Shaping a nanobody against a bacterial CdiI immunity protein

We start with a 122-residue nanobody that the modelling cannot seat on its target in any reliable way. That target is a bacterial CdiI immunity protein domain-containing protein, possibly just one domain of it. All structures here come from modelling, and the effects on binding are predicted from those models, not measured.

Here is the target: MSKDTILSKIDSVLLYFHNNSEPMAKTIYDKYFKLKSCIENDNLKYNLINGSVRAYLDAFNDWDNPILGTMGELEKNVALMIESNS

And here is the starting nanobody: QVQLVESGGGSVQAGGSLRLSCAASGSLDDMLIIGWYRQAPGKQRELVAAIATDGLTNYADFVKGRFTISRDNAKNTVYLQMNSLKPEDTAVYYCKALGVSVFSPGGGYEYWGQGTQVTVSS

Structure prediction before any mutation:
């Protein structure tokens, strides 16, 4: 997955969680926001979003939410991006 | 590509039991969530039960302890044990899997089975 495609998918997650007052939704938003900044600045060292799908499933009951697929795909691709940079 | 094949549907009288099976042709390790949905005539499709890769489960409120979802990684199969069936449980039951792959474009992959009919007569 290209860097541009990863950034576009991060934006979809940020839009989904924007202005959500639930504590876990805020946590997910903040992690994805920081991830975006790290990628844009070529300063990606940790998979900041690792475990975000599990955190969602632990906190919310709408397991049919399409955003879960986007989040899961991003977790894998960010891990690969970090591995290829090492 | 993952294929999902449902089986175990059929007709039973109220109070009876059925066990649905969903066999996956791909590795369940790539599946984040596998679950069962149902759709009765004239109604929207609704979640019945789902299981995550680590065994965490989620049940719809209407299940009220009557159904149990489980997985068998050795057989690449997810089961829905349905007990104390009611006429209201009559529907087509669909297996759905949410998976991810780094080799395929797009977001998470939603795979649906073709459905299996469950009919509960009074």
């Amino acid at each position: 997955m290209s860097k541009d495609t990863i950034l576009s998918k991060i934006d979809s997650v940020l839009l989904y969680f924007h202005n959500n007052s639930e504590p876990m939704a805020k946590t997910i938003y903040d992690k994805y926001f920081k991830l975006k900044s790290c990628i844009e600045n070529d300063n990606l060292k940790y998979n900041l979003i690792n475990g975000s799908v599990r955190a969602y499933l632990d906190a919310f009951n709408d397991w049919d939410n399409p955003i879960l697929g986007t989040m899961g795909e991003l977790e894998k691709n960010v891990a690969l991006m970090i591995e290829s940079n090492s | 590509q993952v294929q999902l094949v449902e089986s175990g549907g059929g007709s039973v009288q109220a109070g009876g039991s059925l066990r649905l099976s969903c066999a996956a042709s791909g590795s369940l390790d790539d599946m984040l969530i596998i679950g069962w949905y149902r759709q009765a005539p004239g109604k929207q499709r609704e979640l019945v039960a789902a299981i995550a890769t680590d065994g965490l489960t989620n049940y719809a409120d209407f299940v009220k302890g009557r159904f149990t979802i489980s997985r068998d990684n050795a057989k690449n199969t997810v089961y829905l044990q349905m007990n104390s069936l009611k006429p209201e449980d009559t529907a087509v039951y669909y297996c759905k899997a949410l998976g991810v792959s780094v080799f395929s474009p797009g977001g998470g992959y939603e795979y649906w089975g073709q459905g299996t009919q469950v009919t509960v007569s009074s």

Positions run sequentially along each chain, without antibody numbering. Every replacement is in the nanobody, and each variant is built on the best design so far.

1. We begin with L to A at position 32, in CDR1, and G to S at position 107, in CDR3. Predicted affinity falls. Neither the starting design nor the variant has a dependable placement, so contacts cannot tell us why.

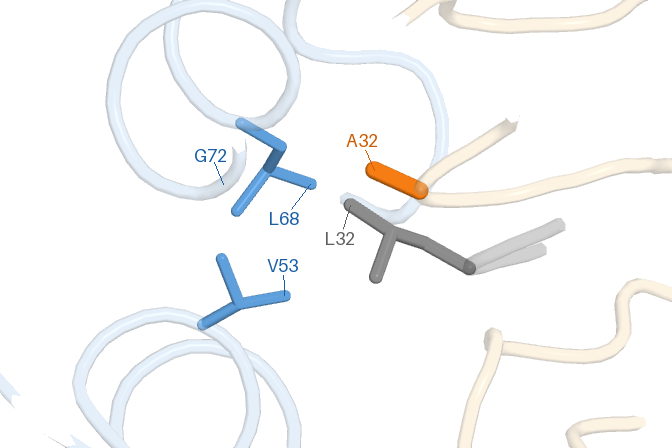
L to A at position 32 near target V53, L68 and G72, with the old side chain gray, the new one orange and target residues blue. Only one of the repeated predictions is pictured each time, with dashes for its possible hydrogen bonds; a bond that most other predictions lack is treated as absent in the text.

2. Next come L to V at position 32 and L to A at position 98, in CDR3. The pair is predicted to be harmful. Both shorten a hydrophobic side chain, but we still have no trustworthy interface to inspect, and we keep the starting design.

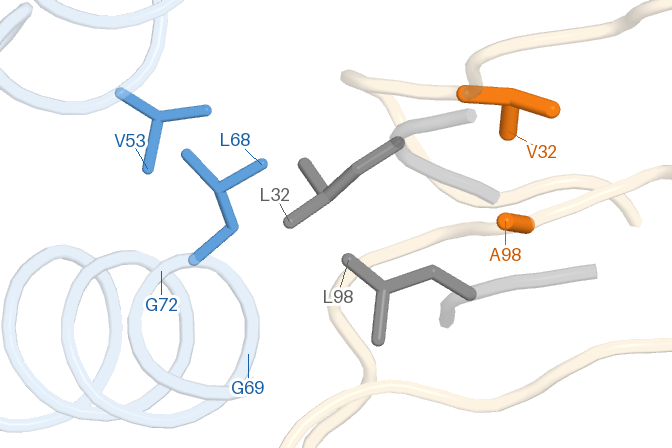
L to V at position 32 and L to A at position 98, with target V53, L68, G69 and G72.

3. Now take N to G at position 58, in CDR2, with V to I at position 102, in CDR3. Predicted affinity rises sharply, and the nanobody finds a definite pose. Its G58 just brushes a target loop at N61 and W63, while its I102 rests against K76 and L80 on a target helix. This pair alone cannot tell us which replacement matters. We carry both forward.

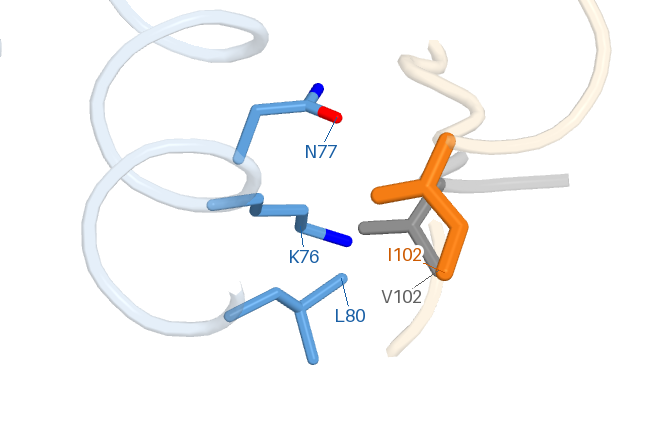
V to I at position 102, with target K76, N77 and L80.

4. Going back from I to V at position 102 is predicted to be neutral. Either side chain lies against target K76 and L80, so the extra carbon seems to add little. Since this variant differs from the start only by G58, the glycine accounts for the earlier gain, perhaps by relieving crowding or freeing the backbone. The best design so far keeps I102.

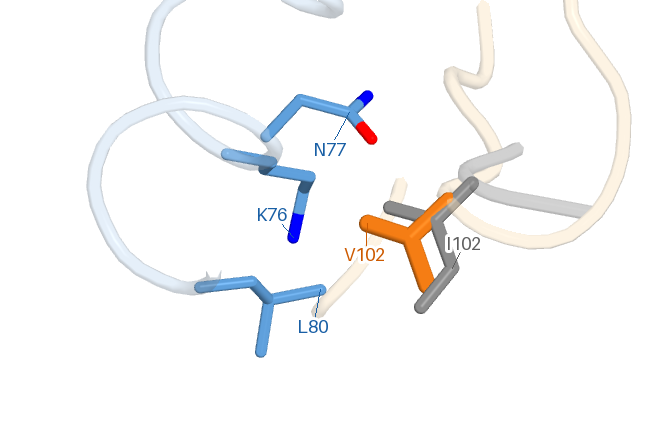
I to V at position 102, with target K76, N77 and L80.

5. In CDR2, we combine A to L at position 50 with L to Y at position 56, and the result is predicted to be strongly deleterious. Previously, the nanobody's A50 touched target W63, and its L56 lay across target R54, L57, D58 and W63. Now the pose is uncertain. Either larger side chain could be crowding this patch.

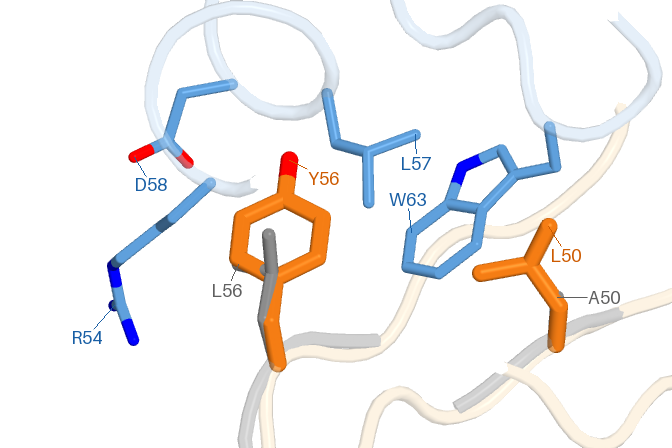
L to Y at position 56 and A to L at position 50, laid onto the earlier pose, with target R54, L57, D58 and W63.

6. With L to F at position 32, V to T at position 100 and G to T at position 107, predicted affinity falls steeply. The nanobody's L32 had met target V53 and G72, its V100 had met G69 and K76, and its G107 backbone had hydrogen-bonded to T70 and E73. No reliable pose survives. Added bulk, added polarity and lost backbone freedom are all plausible causes.

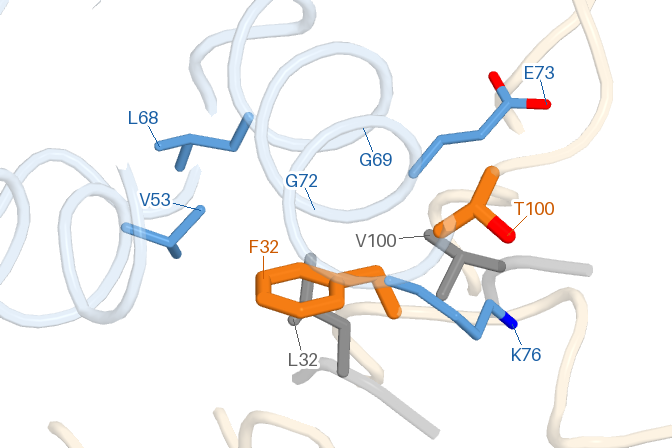
L to F at position 32 and V to T at position 100, with target V53, L68, G69, G72, E73 and K76.

7. I to G at position 33, in CDR1, together with S to R at position 104, in CDR3, is predicted to be very harmful. The arginine forms a salt bridge with target E73, which the serine only grazed. But the glycine gives up isoleucine's contact with target L57 and W63, and the pose shifts, rearranging other contacts. The new charge pair apparently cannot make up for these changes.

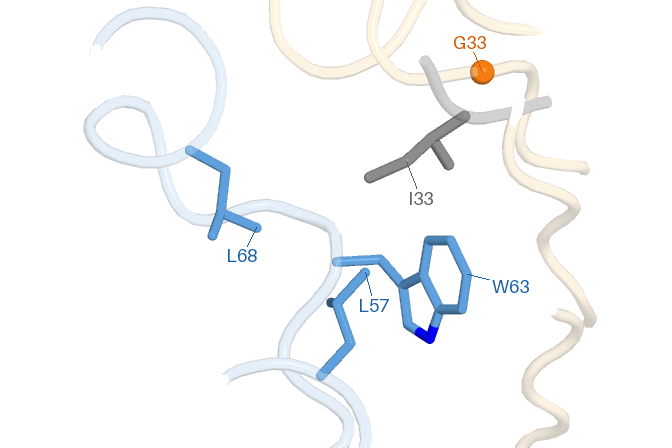
I to G at position 33, with target L57, W63 and L68.

8. Here three glycines change: G to R at position 58, G to F at position 106 and G to R at position 107. Predicted affinity falls a long way. The nanobody's R58 gains a hydrogen bond to target N61 and leans on W63, but positions 106 and 107 lose their backbone bonds to the target helix. In the framework, Y37 loses target D64 and L47 loses W63. A local gain can accompany a poorer fit overall.

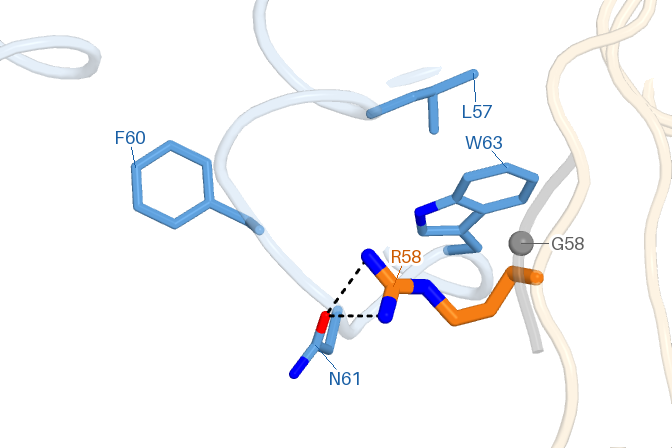
G to R at position 58, with target L57, F60, N61 and W63.

9. A to L at position 50, on its own, is predicted to be strongly deleterious. Alanine sat against target W63, whereas leucine leaves no settled pose, suggesting there is room for little more than a methyl group. This replacement is enough to explain variant 5, so the tyrosine there remains unjudged.

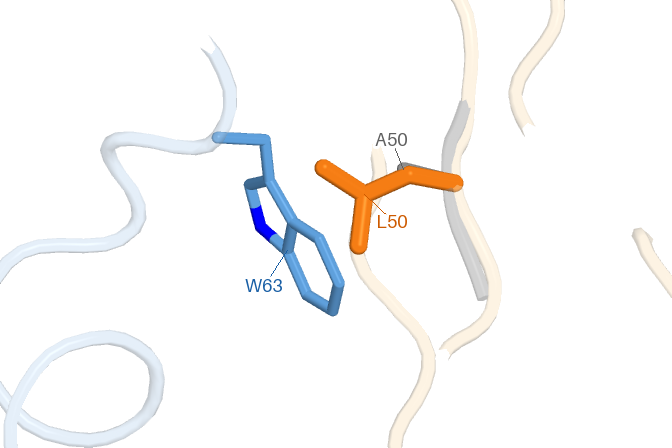
A to L at position 50, laid onto the earlier pose, with target W63.

10. What about A to I at position 50, with P to A at position 105? Predicted affinity falls heavily, and the placement again becomes unreliable. The nanobody's proline only skimmed target M1, K9 and E73, though it may shape CDR3. Crowding against target W63 at position 50 would fit both this result and the leucine one.

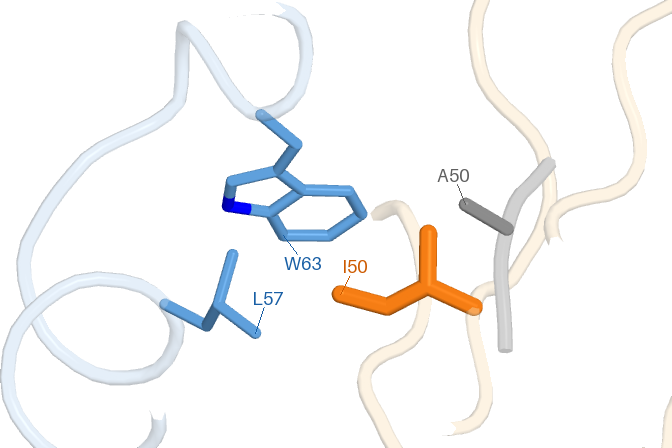
A to I at position 50, with target L57 and W63.

11. S to L at position 101 and I to R at position 102 are predicted to be harmful together. The leucine loses serine's faint contact with target E73. The arginine only grazes target K76, N77 and L80, and may be ill suited beside a positive lysine and a hydrophobic leucine. The nanobody's V100 gains a backbone hydrogen bond to target K76, while its G107 loses the one to T70.

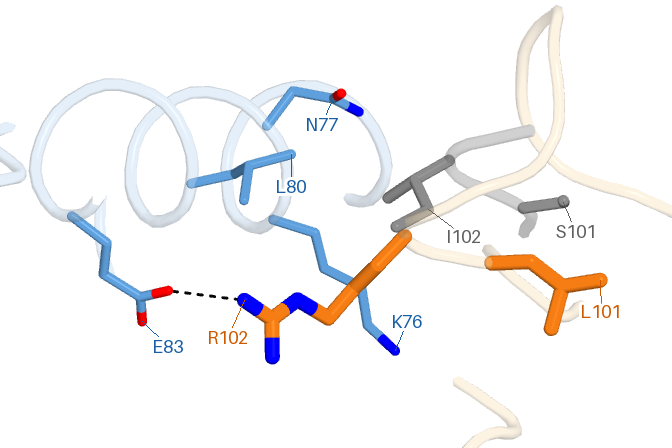
I to R at position 102 and S to L at position 101, with target K76, N77, L80 and E83.

12. We now make L to F at position 56, G to K at position 106 and G to N at position 108. The combination is predicted to be beneficial. The phenylalanine covers target R54, L57, D58 and W63, as leucine did, but with a broader face. The asparagine goes beyond glycine's light touch on target G69, lying against it and hydrogen-bonding to E73. Meanwhile, position 106 loses its backbone bond to target E73, and G107 its bond to target T70. We cannot divide the credit, and all three replacements enter the best design so far.

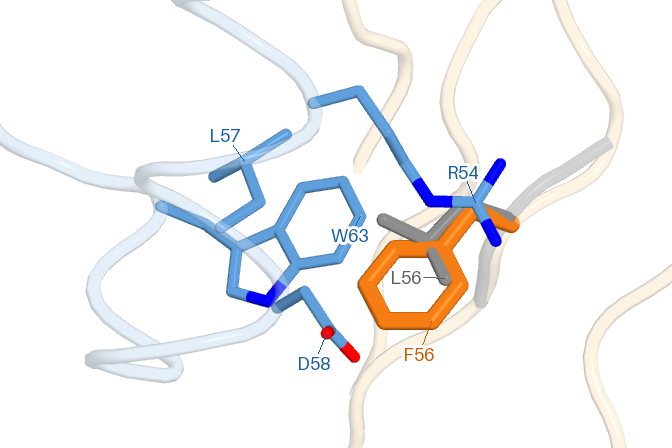
L to F at position 56, with target R54, L57, D58 and W63.

13. L to G at position 32, I to A at position 33 and T to S at position 57 are predicted to be highly deleterious, and the pose becomes indeterminate. The nanobody's L32 had touched target V53 and G72, and its I33 had touched L57 and W63, while its T57 scarcely reached W63. Stripping hydrophobic surface from CDR1 is a likely cause, consistent with variant 7.

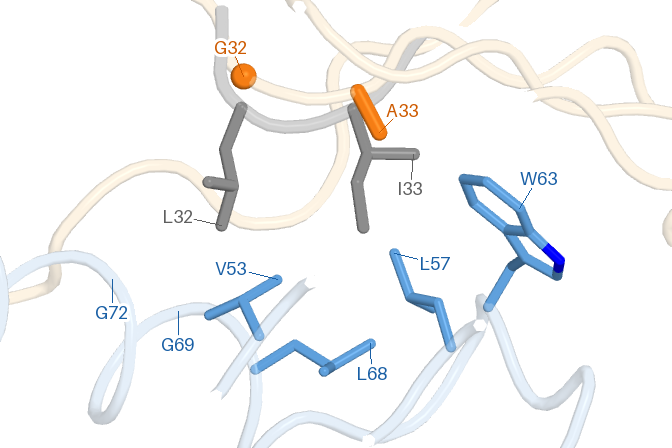
L to G at position 32 and I to A at position 33, laid onto the earlier pose, with target V53, L57, W63, L68, G69 and G72.

14. For L to V at position 32, D to E at position 54 and F to Q at position 56, predicted affinity falls sharply. The valine keeps target V53 but loses G72, and the glutamate preserves the salt bridge to target R54. The glutamine hydrogen-bonds to target D58 and the R54 backbone, yet lets go of L57. Polar bonds may be a poor trade for hydrophobic cover here, although the replacements are not separated.

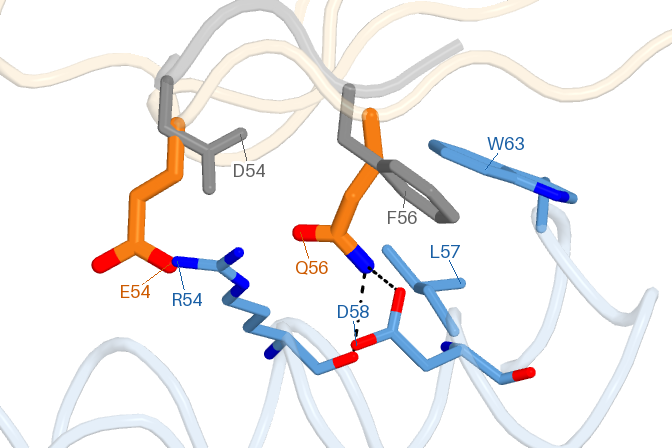
F to Q at position 56 and D to E at position 54, with target R54, L57, D58 and W63.

15. A to L at position 52, in CDR2, is predicted to be helpful. Alanine reached only target W63, while leucine also reaches R54 and L57, apparently filling spare room. That seems to outweigh the nanobody's L32 losing target V53 and its V100 losing K76. So the replacement that hurts at position 50 helps two residues along, and we keep it.

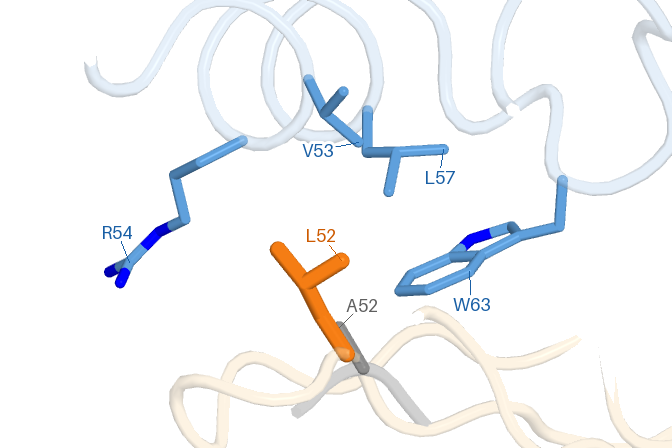
A to L at position 52, with target V53, R54, L57 and W63.

16. K to Y at position 106 leaves predicted affinity about unchanged. Lysine only skirted target K9 and E73, whereas tyrosine lies against target M1 and hydrogen-bonds to its backbone. The nanobody's V100 also regains target K76. Contacts with a chain end, which is often mobile, may be worth little. We retain the lysine.

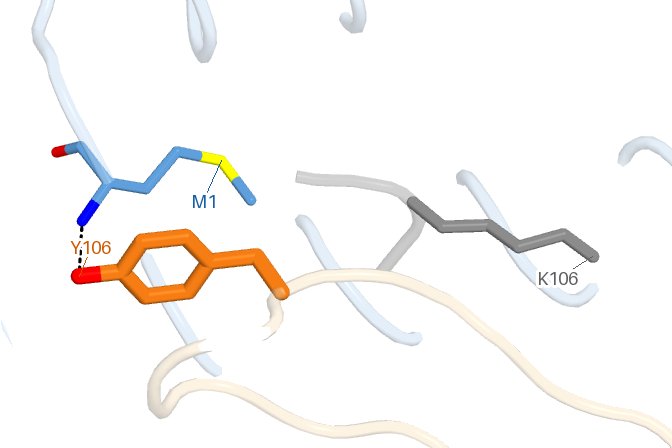
K to Y at position 106, with the old binder laid onto the new pose, beside target M1.

17. In CDR3, V to P at position 100, I to A at position 102 and P to F at position 105 are predicted to be deleterious. The new proline keeps valine's contacts with target G72 and E73. The alanine, however, loses target K76, N77 and L80, and the phenylalanine finds no stable partner. Hydrogen bonds from the nanobody's Y59 and N108 also disappear. Alanine may be too short where valine and isoleucine both serve, though moving a proline could also reshape the loop.

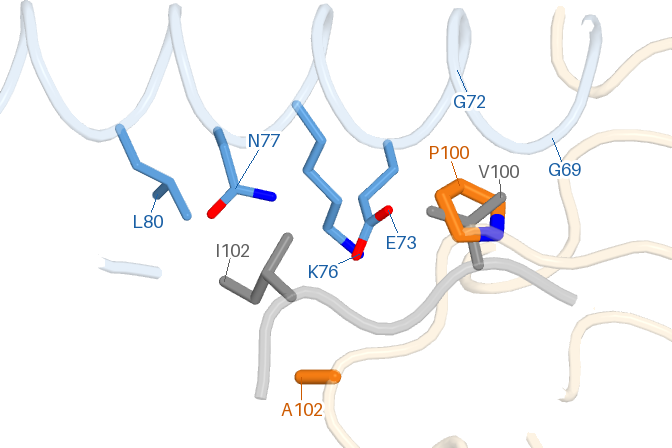
V to P at position 100 and I to A at position 102, with target G69, G72, E73, K76, N77 and L80.

18. With F to I at position 56, predicted affinity falls. Isoleucine still meets target R54 and W63 but loses L57 and D58, and the nanobody's V100 regaining target K76 does not compensate. Branching close to the backbone probably keeps isoleucine from spanning a patch that leucine and phenylalanine both cover.

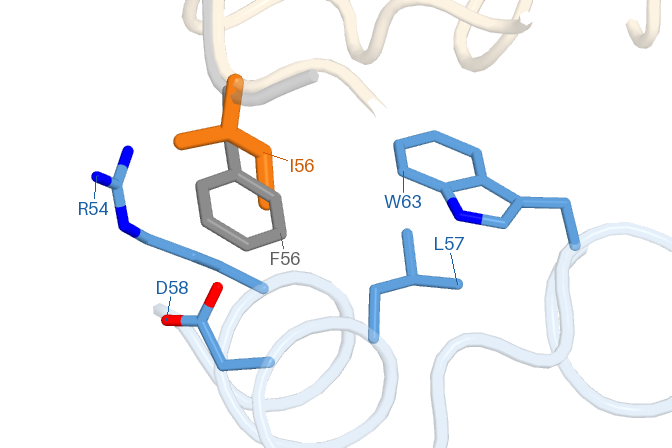
F to I at position 56, with target R54, L57, D58 and W63.

The best design overall is variant 15, with L52, F56, G58, I102, K106 and N108 as its replacements. It has a confidently modelled interface and is predicted to bind far better than the start.

Its sequence is: QVQLVESGGGSVQAGGSLRLSCAASGSLDDMLIIGWYRQAPGKQRELVAAILTDGFTGYADFVKGRFTISRDNAKNTVYLQMNSLKPEDTAVYYCKALGVSIFSPKGNYEYWGQGTQVTVSS

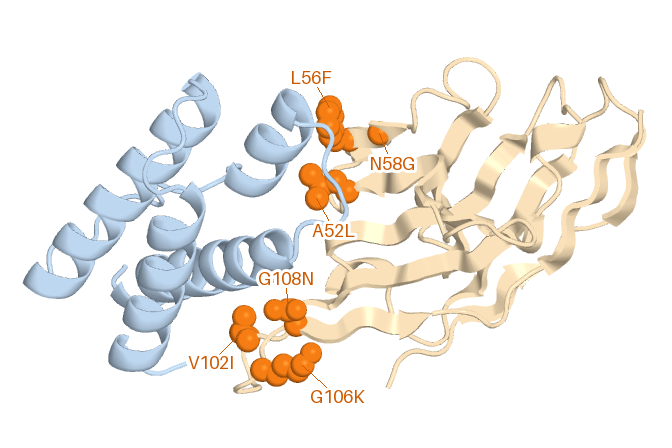
The whole final complex, with the target pale blue, the binder pale orange and the side chains that differ from the start as orange spheres.

So what does this target want? The predictions favor hydrophobic cover around its W63, supplied by the nanobody's I33, L47, A50, L52 and F56, with the last two extending to target R54 and L57. Size matters: alanine at position 50, leucine at 52, a broad aromatic at 56 and glycine at 58. Around this core, the nanobody's D54 pairs with target R54, its Y37 and K96 engage target D64, and its Y59 backbone bonds to target N61.

Along the neighbouring target helix, the predictions favor a CDR3 with V100 against G72 and E73, isoleucine or valine at 102 against K76 and L80, and, less certainly, N108 bonded to E73. Position 106 accepts lysine or tyrosine.

They argue against bulk at position 50 and isoleucine at 56. On the weaker evidence of combined replacements, they also disfavor trimming 32 and 33, glutamine at 56, and arginine or alanine at 102. Extra polar bonds bring no predicted gain in the variants that also lose hydrophobic contact around target L57 and W63.